Mutating a nanobody against an archaeal Lrp/AsnC family regulator

A tryptophan, the only one in the target chain, sat beside a phenylalanine on a helix at the binding site. The target was an archaeal transcriptional regulator of the Lrp/AsnC family, and the binder was a nanobody. All structures and outcomes described here came from computation, and none from experiment.

Target sequence: MASLETQGTEQAFNKYYKDKIVTAIVGIETDVNRVEAVARSVVGHSYVEDTFIVTGDFDIILKVRFPEFWTLQEFLVDELSKVPGVRSIKTMMVLTTMKDQGKIMME

Starting nanobody: QVQLVESGGGLVQAGGSLRLSCAASGSIFNILLRGWYRQAPGKQRELVAAIDIGDRIKYADSVKGRFTISRDNAKNTVYLQMNSLKPGDTAVYYCNLMQLRNALIPFYWGQGTQVTVSS

Structure prediction before any mutation:
Amino acid sequence: MASLETQGTEQAFNKYYKDKIVTAIVGIETDVNRVEAVARSVVGHSYVEDTFIVTGDFDIILKVRFPEFWTLQEFLVDELSKVPGVRSIKTMMVLTTMKDQGKIMME
Amino acid sequence: QVQLVESGGGLVQAGGSLRLSCAASGSIFNILLRGWYRQAPGKQRELVAAIDIGDRIKYADSVKGRFTISRDNAKNTVYLQMNSLKPGDTAVYYCNLMQLRNALIPFYWGQGTQVTVSS
């Protein structure tokens, strides 16, 4: 991960993301009395595969899957950030899925 | 941090052309997406064109065939060539970058450049 912050990492990044579905884990902090309302705003979204209301530093965790980076940007900038009660959004890009929905994905 | 400066906007007659530039400065690395958005008075901001780290390109349907997005990595600049401009293209155009930084996705926006297309 540290090497992805250097000027020389763009080609390595292309290896992970060229021609691949973009998967991300999104952590959301909400206003205290808005957690369920925010979760309900996103559960029906076609790019959101899983939604969890959690304990800890985040209130909601999403697993999301996008065909292109502009759909990720559209979701974060034009949709999620505008949901009333969202205070912050942190997005973690998935490089490799090892197991998903109980299925081991590596061969 | 990343700073974005748009240029190239202005007043143009319908059917004319403009070329927008967006120069990026600062800590430019791991740019996942470079894009142009526009916002007309009373309307929501909309995506016009985007080019991702793998050089996949998206255009809004209303601009396909007329607008071309491109980038010059040596200059940290993204361009929007706008041909066959119509009055409906009148808007403030914003440059945007989506960066991966320390496992976070910060977004950066320029100040916007006005494009006005007169009939």
């Amino acid at each position: 991960m540290a090497s992805l912050e250097t000027q020389g990492t763009e080609q390595a990044f292309n290896k992970y993301y060229k021609d691949k579905i973009v998967t991300a884990i999104v952590g959301i902090e909400t206003d205290v009395n808005r957690v369920e309302a925010v979760a309900r705003s996103v559960v029906g979204h076609s790019y959101v595969e899983d939604t969890f209301i959690v304990t800890g530093d985040f209130d909601i965790i999403l697993k999301v899957r996008f065909p292109e980076f502009w759909t990720l940007q559209e979701f974060l900038v034009d949709e999620l950030s505008k949901v009333p009660g969202v205070r912050s959004i942190k997005t973690m890009m998935v490089l490799t899925t090892m197991k998903d929905q109980g299925k081991i994905m590596m061969e | 941090q990343v700073q974005l400066v748009e240029s190239g906007g202005g007043l143009v007659q319908a059917g004319g052309s403009l070329r927008l530039s967006c120069a990026a400065s600062g800590s430019i690395f791991n740019i996942l997406l470079r894009g142009w958005y526009r916002q007309a008075p009373g309307k929501q901001r909309e995506l016009v064109a985007a080019i991702d780290i793998g050089d996949r390109i998206k255009y809004a349907d209303s601009v396909k065939g007329r607008f071309t997005i491109s980038r010059d990595n040596a200059k940290n600049t993204v361009y929007l060539q706008m041909n066959s401009l119509k009055p409906g293209d009148t808007a403030v155009y914003y440059c945007n970058l989506m960066q991966l930084r320390n496992a976070l996705i910060p977004f950066y926006w320029g100040q916007g450049t006005q494009v006005t297309v007169s009939s």

Residues are numbered sequentially along each chain, not by an antibody scheme. In the starting model, the nanobody's Leu33, Arg56 and Lys58 rested on that tryptophan, Trp70. Its Leu32 and Ile53 covered the target's Phe13 and Phe69, its Tyr37 and Asn96 hydrogen-bonded to the target's Gln73, and its CDR3 loop reached a target strand running from Lys90 to Met93. Each mutant was built from the best nanobody so far, called the reference, and compared with it.

1. Changing isoleucine 28 to phenylalanine, leucine 32 to valine and leucine 100 to phenylalanine was predicted to destabilize the complex. In the reference, Leu32 lay against the target's Phe13 and Phe69, Leu100 met its Phe13 and Met93, and Ile28 had no lasting contact. The mutant could not be placed reliably. Shortening one leucine and enlarging the other may have spoiled the fit around Phe13.

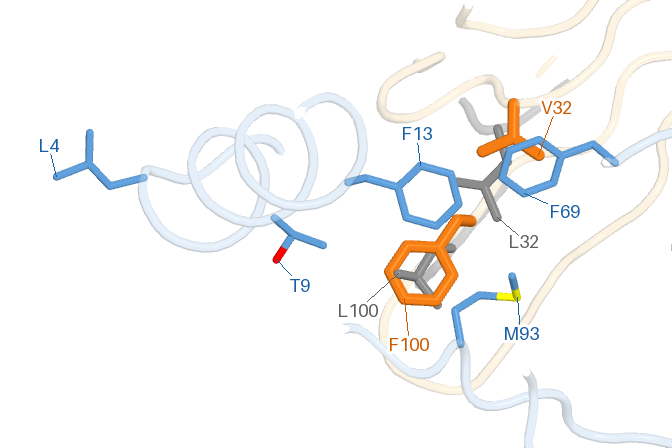
Leucine 100 to phenylalanine and leucine 32 to valine near the target's Phe13, Phe69 and Met93, with old side chains gray, new ones orange and target residues blue. Here and below, any dashes link polar atoms that lie close in one sampled model; the description keeps to bonds found in a majority of the models.

2. Isoleucine 28 to threonine, phenylalanine 29 to serine and alanine 103 to glycine together left predicted affinity about the same. Position 28 stayed clear of the target, and Ser29 gave up the packing of Phe29 on the target's Glu5. Gly103 gained a backbone hydrogen bond to that glutamate, whereas Ala103 had only grazed the target's Thr91 and Met92. Gain and loss may have canceled, and the reference was unchanged.

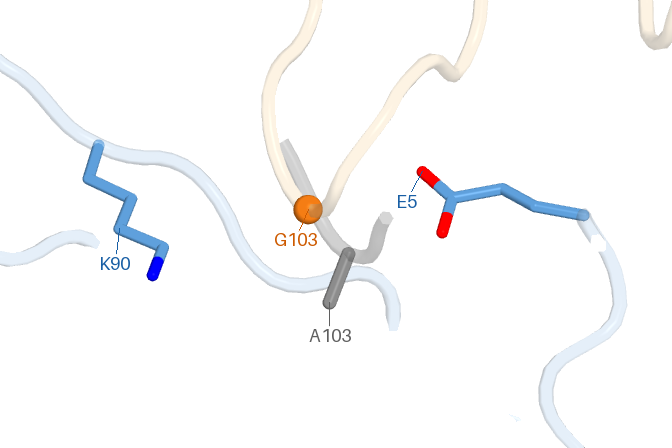
Alanine 103 to glycine, with the target's Glu5 and Lys90.

3. Asparagine 30 to glycine, paired with isoleucine 53 to phenylalanine, was expected to enhance affinity. Ile53 in CDR2 had touched the target's Glu10, Phe13 and Phe69; the ring kept these and also reached Asn14 and Tyr17. Position 30 was a marginal contact before and after, and the nanobody's Asp52 lost its packing on Phe69. A broader fit against an aromatic patch was a plausible explanation, although glycine may have contributed. This mutant became the reference.

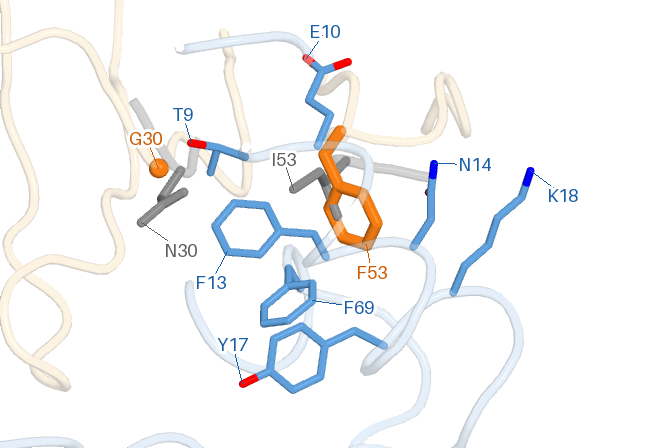
Isoleucine 53 to phenylalanine and asparagine 30 to glycine, with the target's Phe13, Asn14, Tyr17 and Phe69.

4. Asparagine 96 to arginine with leucine 100 to serine was predicted to be very harmful. No dependable binding pose emerged. Asn96 had hydrogen-bonded to the target's Gln73, a role for which arginine may have been too long. Serine, small and polar, was unlikely to replace the nonpolar packing of Leu100 on the target's Phe13 and Met93. Either change could have been responsible.

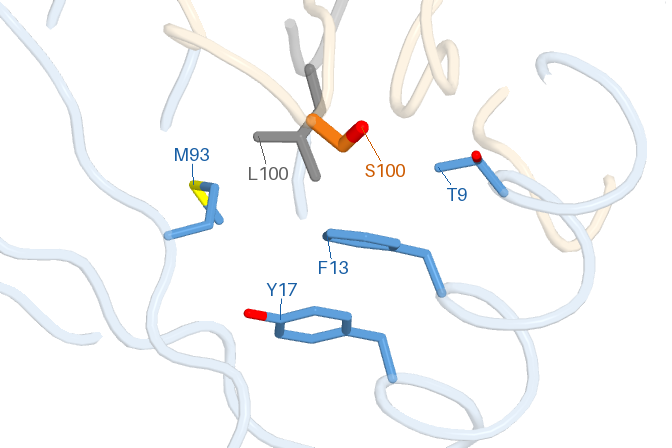
Leucine 100 to serine, with the target's Phe13, Tyr17 and Met93.

5. On its own, lysine 58 to tyrosine was predicted to be harmless but no improvement. Both side chains lay against the target's Trp70, and the nanobody's Leu47 joined them in the mutant. A ring apparently served about as well as the hydrocarbon stem of lysine. The reference kept Lys58.

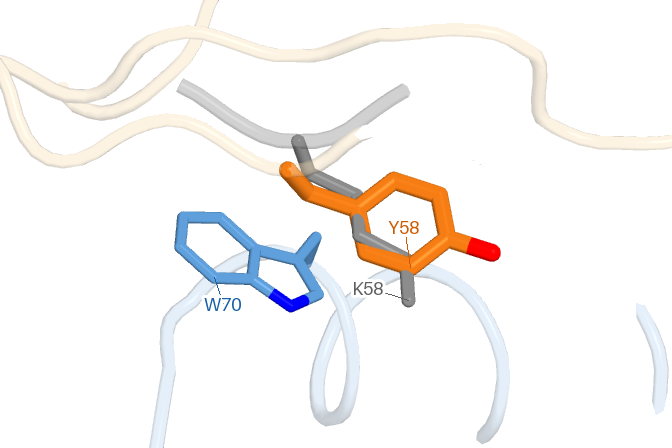
Lysine 58 to tyrosine beside the target's Trp70.

6. The combination of aspartate 52 to leucine, phenylalanine 53 to histidine and lysine 58 to isoleucine was expected to reduce affinity sharply. Asp52 had brushed the target's Trp70, Lys58 had rested on it, and Phe53 had spanned the patch around the target's Phe13. The mutant's position was too uncertain to read contacts from. The more polar histidine may have suited that patch poorly, but the other two changes could not be excused.

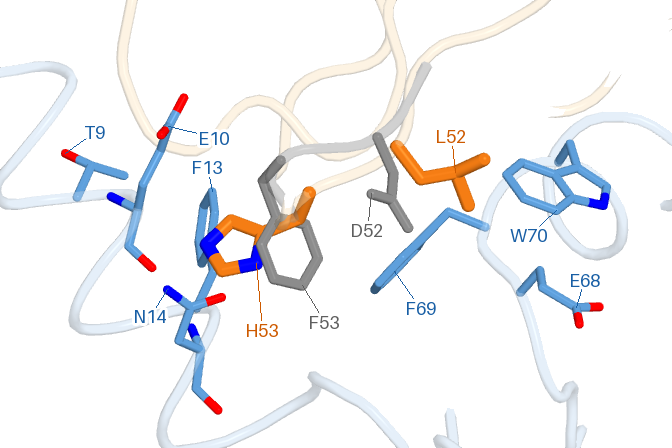
Phenylalanine 53 to histidine and aspartate 52 to leucine, laid onto the reference pose near the target's Phe13, Phe69 and Trp70.

7. Isoleucine 31 to leucine, glycine 54 to proline and phenylalanine 107 to leucine were together predicted to destabilize the complex severely. Ile31 and Gly54 had made only glancing contact with the target's Phe13 and Asn14, respectively, while Phe107 had covered its Gln73, Leu76 and Val77. No reliable pose was found. Proline could have strained CDR2, and leucine offered the target helix less surface than a ring.

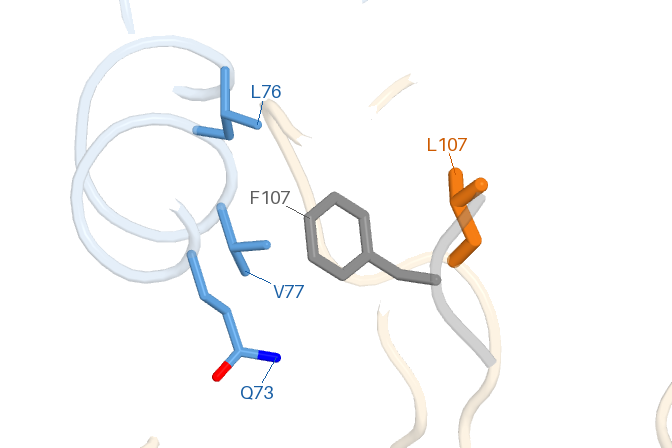
Phenylalanine 107 to leucine, laid onto the reference pose beside the target's Gln73, Leu76 and Val77.

8. A large drop in affinity was expected from isoleucine 28 to threonine plus glycine 54 to proline. Neither original residue had much contact with the target, yet the mutant had no trustworthy placement. Thr28 had been tolerated in mutant 2, which made proline the likelier cause. Its ring restricts the backbone, and CDR2 may have needed a shape that proline could not adopt.

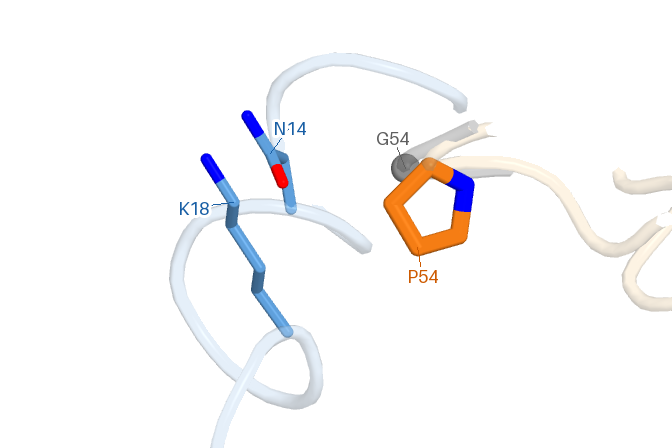
Glycine 54 to proline near the target's Asn14 and Lys18.

9. Mutating glycine 54 to leucine and phenylalanine 107 to tyrosine was predicted to be highly harmful. The model again failed to settle on a pose. Leucine added nonpolar bulk where glycine had just skimmed the target's Asn14, and tyrosine added a hydroxyl to a ring that had packed on the target's Leu76 and Val77. Either might have fitted badly.

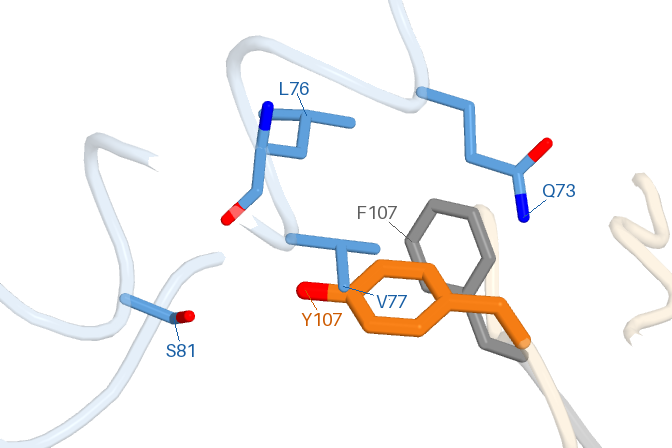
Phenylalanine 107 to tyrosine, with the target's Gln73, Leu76, Val77 and Ser81.

10. Phenylalanine 53 to leucine and phenylalanine 107 to leucine were jointly expected to reduce affinity. Leu53 held on to the target's Phe13 but no longer packed on Glu10, Asn14, Tyr17 or Phe69. Leu107 only skimmed the target's Gln73 and Val77. Elsewhere, the nanobody's Arg56 gained a salt bridge to the target's Glu68, while its Asp52 settled on Trp70 and approached the like charge of Glu68. The shrunken contacts suggested that hydrophobicity alone was not enough and that the breadth of the rings mattered.

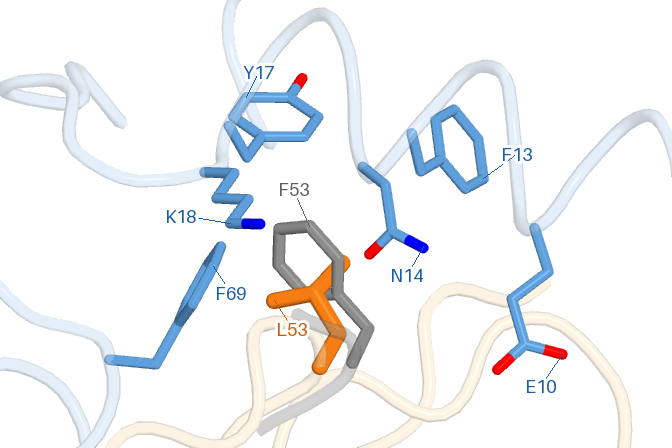
Phenylalanine 53 to leucine, with the target's Phe13, Asn14, Tyr17 and Phe69.

11. The single mutation leucine 100 to phenylalanine was predicted to destabilize the complex greatly. The ring still met the target's Phe13 and Met93, but the nanobody's Ile105 lost its packing on Met93, while its Phe29 picked up the target's Thr6. These modest shifts did not fully explain so large a loss. The ring may have crowded its CDR3 neighbor, which would also be consistent with mutant 1.

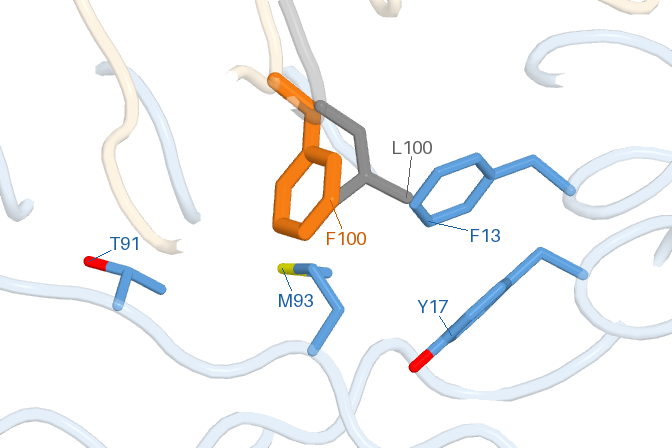
Leucine 100 to phenylalanine among the target's Phe13, Tyr17, Thr91 and Met93.

12. Alanine 103 to glycine, this time alone, was predicted to stabilize the complex. As in mutant 2, faint contact with the target's Thr91 and Met92 gave way to a backbone hydrogen bond with its Glu5. The nanobody's Asp52 also packed on the target's Trp70. Removing the methyl group probably let CDR3 turn more comfortably, a benefit that the accompanying mutations may have masked earlier. Gly103 was carried into the new reference.

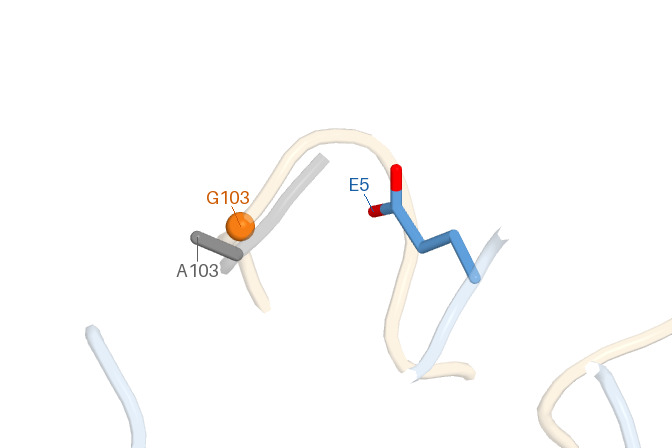
Alanine 103 to glycine near the target's Glu5.

13. Taken together, glycine 54 to asparagine, lysine 58 to tyrosine and asparagine 102 to glycine were predicted to be harmful. Position 54 had no stable contact in either form, Tyr58 stayed on the target's Trp70, and Gly102 lacked the backbone hydrogen bond from Asn102 to the target's Glu5. The nanobody also lost a salt bridge from Arg71 to Glu10 and the packing of Asp52 on Trp70 and Leu100 on Leu4. Its Leu47 gained contacts with Trp70 and Glu74, and its Arg56 paired with Glu68. The losses apparently outweighed the gains, with no single mutation clearly to blame.

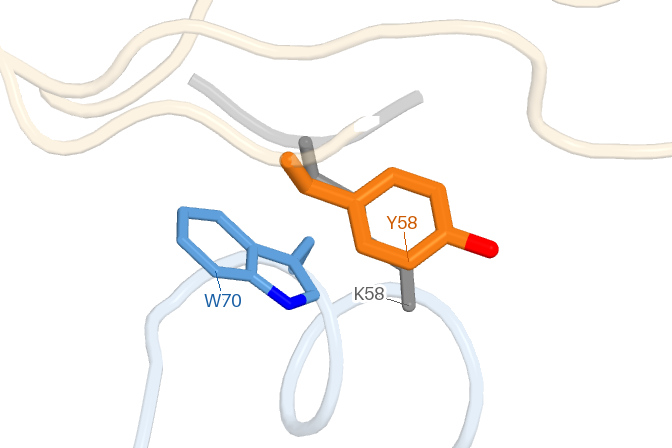
Lysine 58 to tyrosine against the target's Trp70.

14. Phenylalanine 29 to methionine, aspartate 52 to tryptophan and arginine 101 to leucine were expected to reduce affinity drastically. Phe29 and Arg101 had been only lightly in touch with the target's Glu5, whereas Asp52 had sat against its Trp70. The mutant yielded no credible pose. A tryptophan may have been too bulky for that spot, though losing a positive charge near Glu5 could also have mattered.

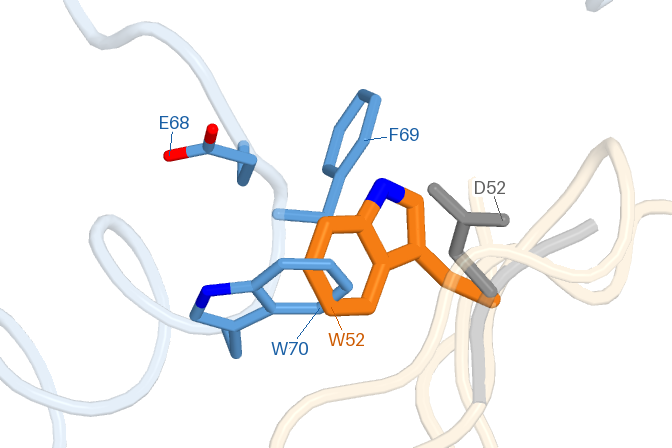
Aspartate 52 to tryptophan, laid onto the reference pose beside the target's Glu68, Phe69 and Trp70.

15. Glycine 30 to glutamate was predicted to be very harmful by itself. This CDR1 glycine had lain just within reach of the target's Gly8 and Phe13, and the mutant could not be positioned with confidence. The starting asparagine had been accommodated here, so the trouble was probably glutamate's extra length or its charge, close to a target helix carrying Glu5 and Glu10.

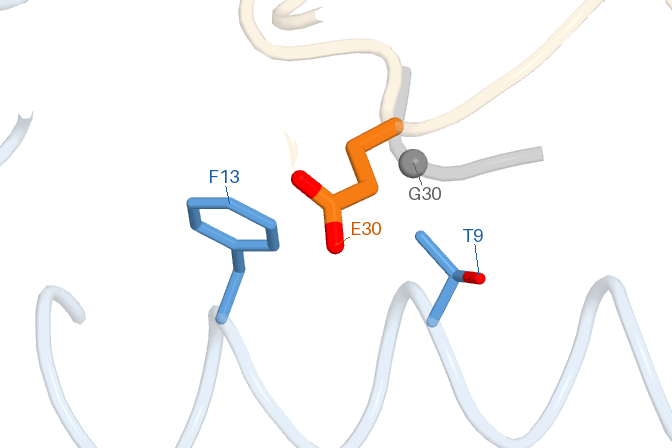
Glycine 30 to glutamate near the target's Thr9 and Phe13.

16. With lysine 58 to proline, the complex was predicted to be strongly destabilized. Lys58 had rested on the target's Trp70, and the mutant lacked a reliable pose. Since tyrosine had been tolerated, the missing charge was an unlikely cause. Proline has little reach and no backbone NH, so it may have both uncovered Trp70 and distorted the nanobody strand.

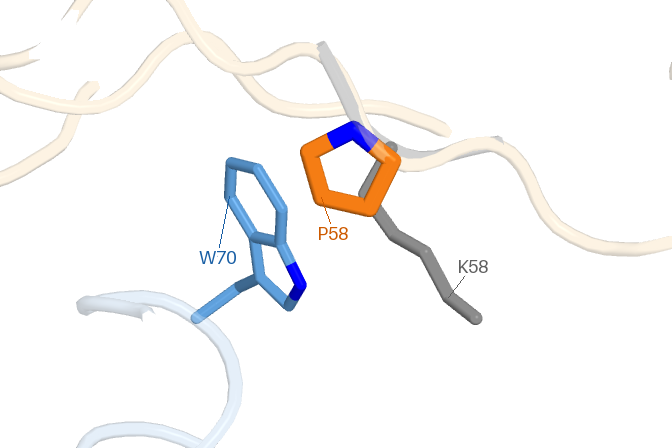
Lysine 58 to proline, laid onto the reference pose next to the target's Trp70.

17. Asparagine 102 to glycine combined with phenylalanine 107 to glutamate was expected to reduce affinity. Position 102 again lost its bond to the target's Glu5. Glu107 packed on and hydrogen-bonded to the target's Gln73 but abandoned Leu76 and Val77, and the nanobody's Ile105 lost its backbone hydrogen bond to the target's Thr91. New contacts from the nanobody's Arg34 to Glu10 and Leu100 to Met93 did not compensate. A polar bond was probably a poor exchange for covering a hydrophobic surface.

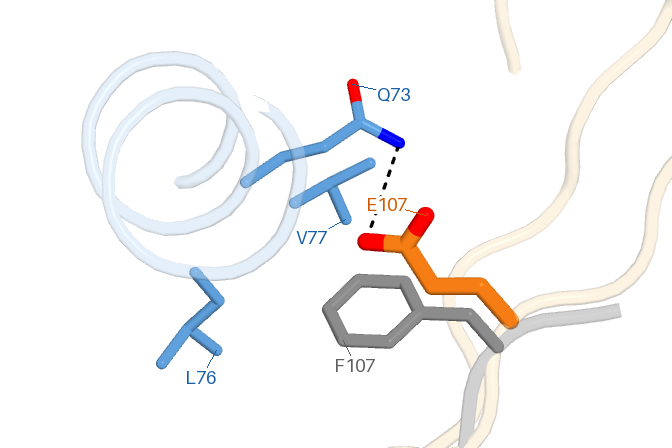
Phenylalanine 107 to glutamate, with the target's Gln73, Leu76 and Val77.

18. Glycine 54 to asparagine, asparagine 102 to glycine and proline 106 to glutamine were together predicted to be helpful. Asn54 now packed on the target's Lys18, the nanobody's Arg56 formed a salt bridge with Glu68, and its Leu100 moved from Leu4 to Met93. Against that, positions 102 and 103 lost their bonds to the target's Glu5, and Asp52 came close to the like charge of Glu68. Mutant 13 had shared two of these mutations, so the difference lay in gaining Gln106, keeping Lys58, or both. Position 106 had no steady target contact before or after, so any benefit there was presumably indirect, perhaps through a freer CDR3 backbone. This mutant became the reference.

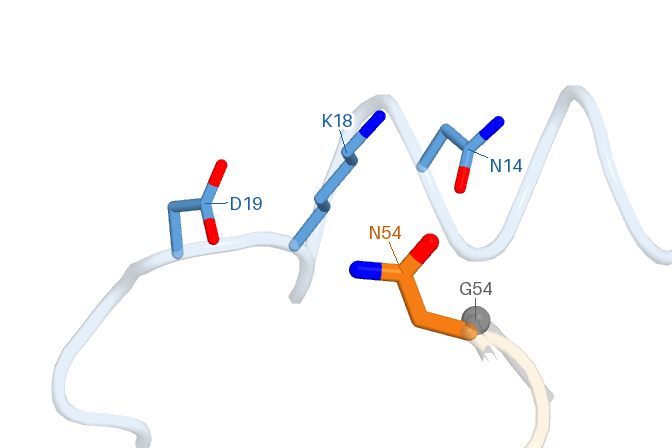
Glycine 54 to asparagine, with the target's Asn14, Lys18 and Asp19.

19. Leucine 32 to alanine alongside asparagine 54 to glutamate was predicted to destabilize the complex severely. Glu54 added a salt bridge to the target's Lys18, but Ala32 left the target's Phe13 and scarcely reached Phe69. The nanobody shifted: its Ile31 moved onto Phe13, Asn14 and Phe69, while its Phe53 lost Phe13 and its Tyr37 lost the hydrogen bond to Gln73. The space vacated by leucine may have driven this rearrangement, although the two mutations were not tested separately.

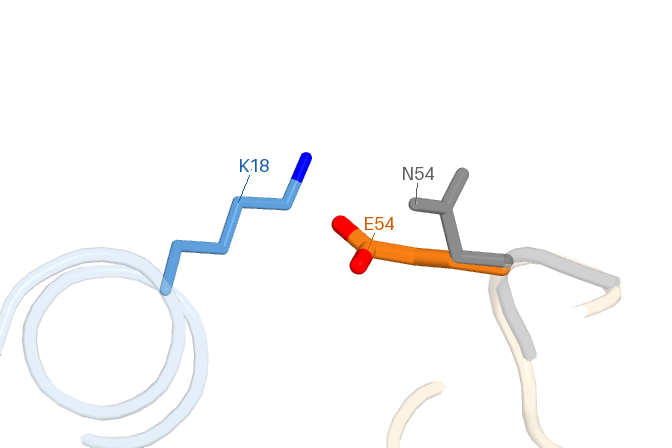
Asparagine 54 to glutamate beside the target's Lys18, with the old binder laid onto the new pose.

Mutant 18 was the best design overall. It had a confidently modelled interface and was expected to bind far better than the starting nanobody, from which it differed by Gly30, Phe53, Asn54, Gly102, Gly103 and Gln106.

Final nanobody: QVQLVESGGGLVQAGGSLRLSCAASGSIFGILLRGWYRQAPGKQRELVAAIDFNDRIKYADSVKGRFTISRDNAKNTVYLQMNSLKPGDTAVYYCNLMQLRGGLIQFYWGQGTQVTVSS

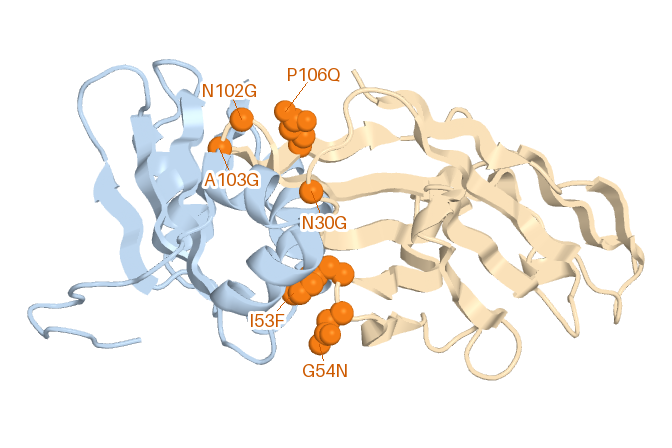
The whole final complex, with the target pale blue, the nanobody pale orange and side chains that differ from the start as orange spheres.

The predictions favored a binder that covered the target's aromatic and aliphatic surfaces with well-sized side chains. The patch of Phe13, Tyr17 and Phe69 was best served by phenylalanine at nanobody position 53, with leucine at 32. The target's Leu76 and Val77 suited phenylalanine at 107, while its Met93 suited leucine at 100 and isoleucine at 105. Its Trp70 accepted lysine or tyrosine at 58. The final model also held polar links from the nanobody's Tyr37 and Asn96 to Gln73, from Arg56 to Glu68, and from the backbone of Ile105 to Thr91, and glycine was preferred to alanine at 103.

The clearest changes to avoid, each predicted to be harmful alone, were glutamate at 30, proline at 58 and phenylalanine at 100. Proline at 54, tryptophan at 52 and smaller side chains at 32, 53 or 107 were also disfavored, though only in combinations. A new salt bridge or hydrogen bond did not rescue the mutants that gave up central hydrophobic packing.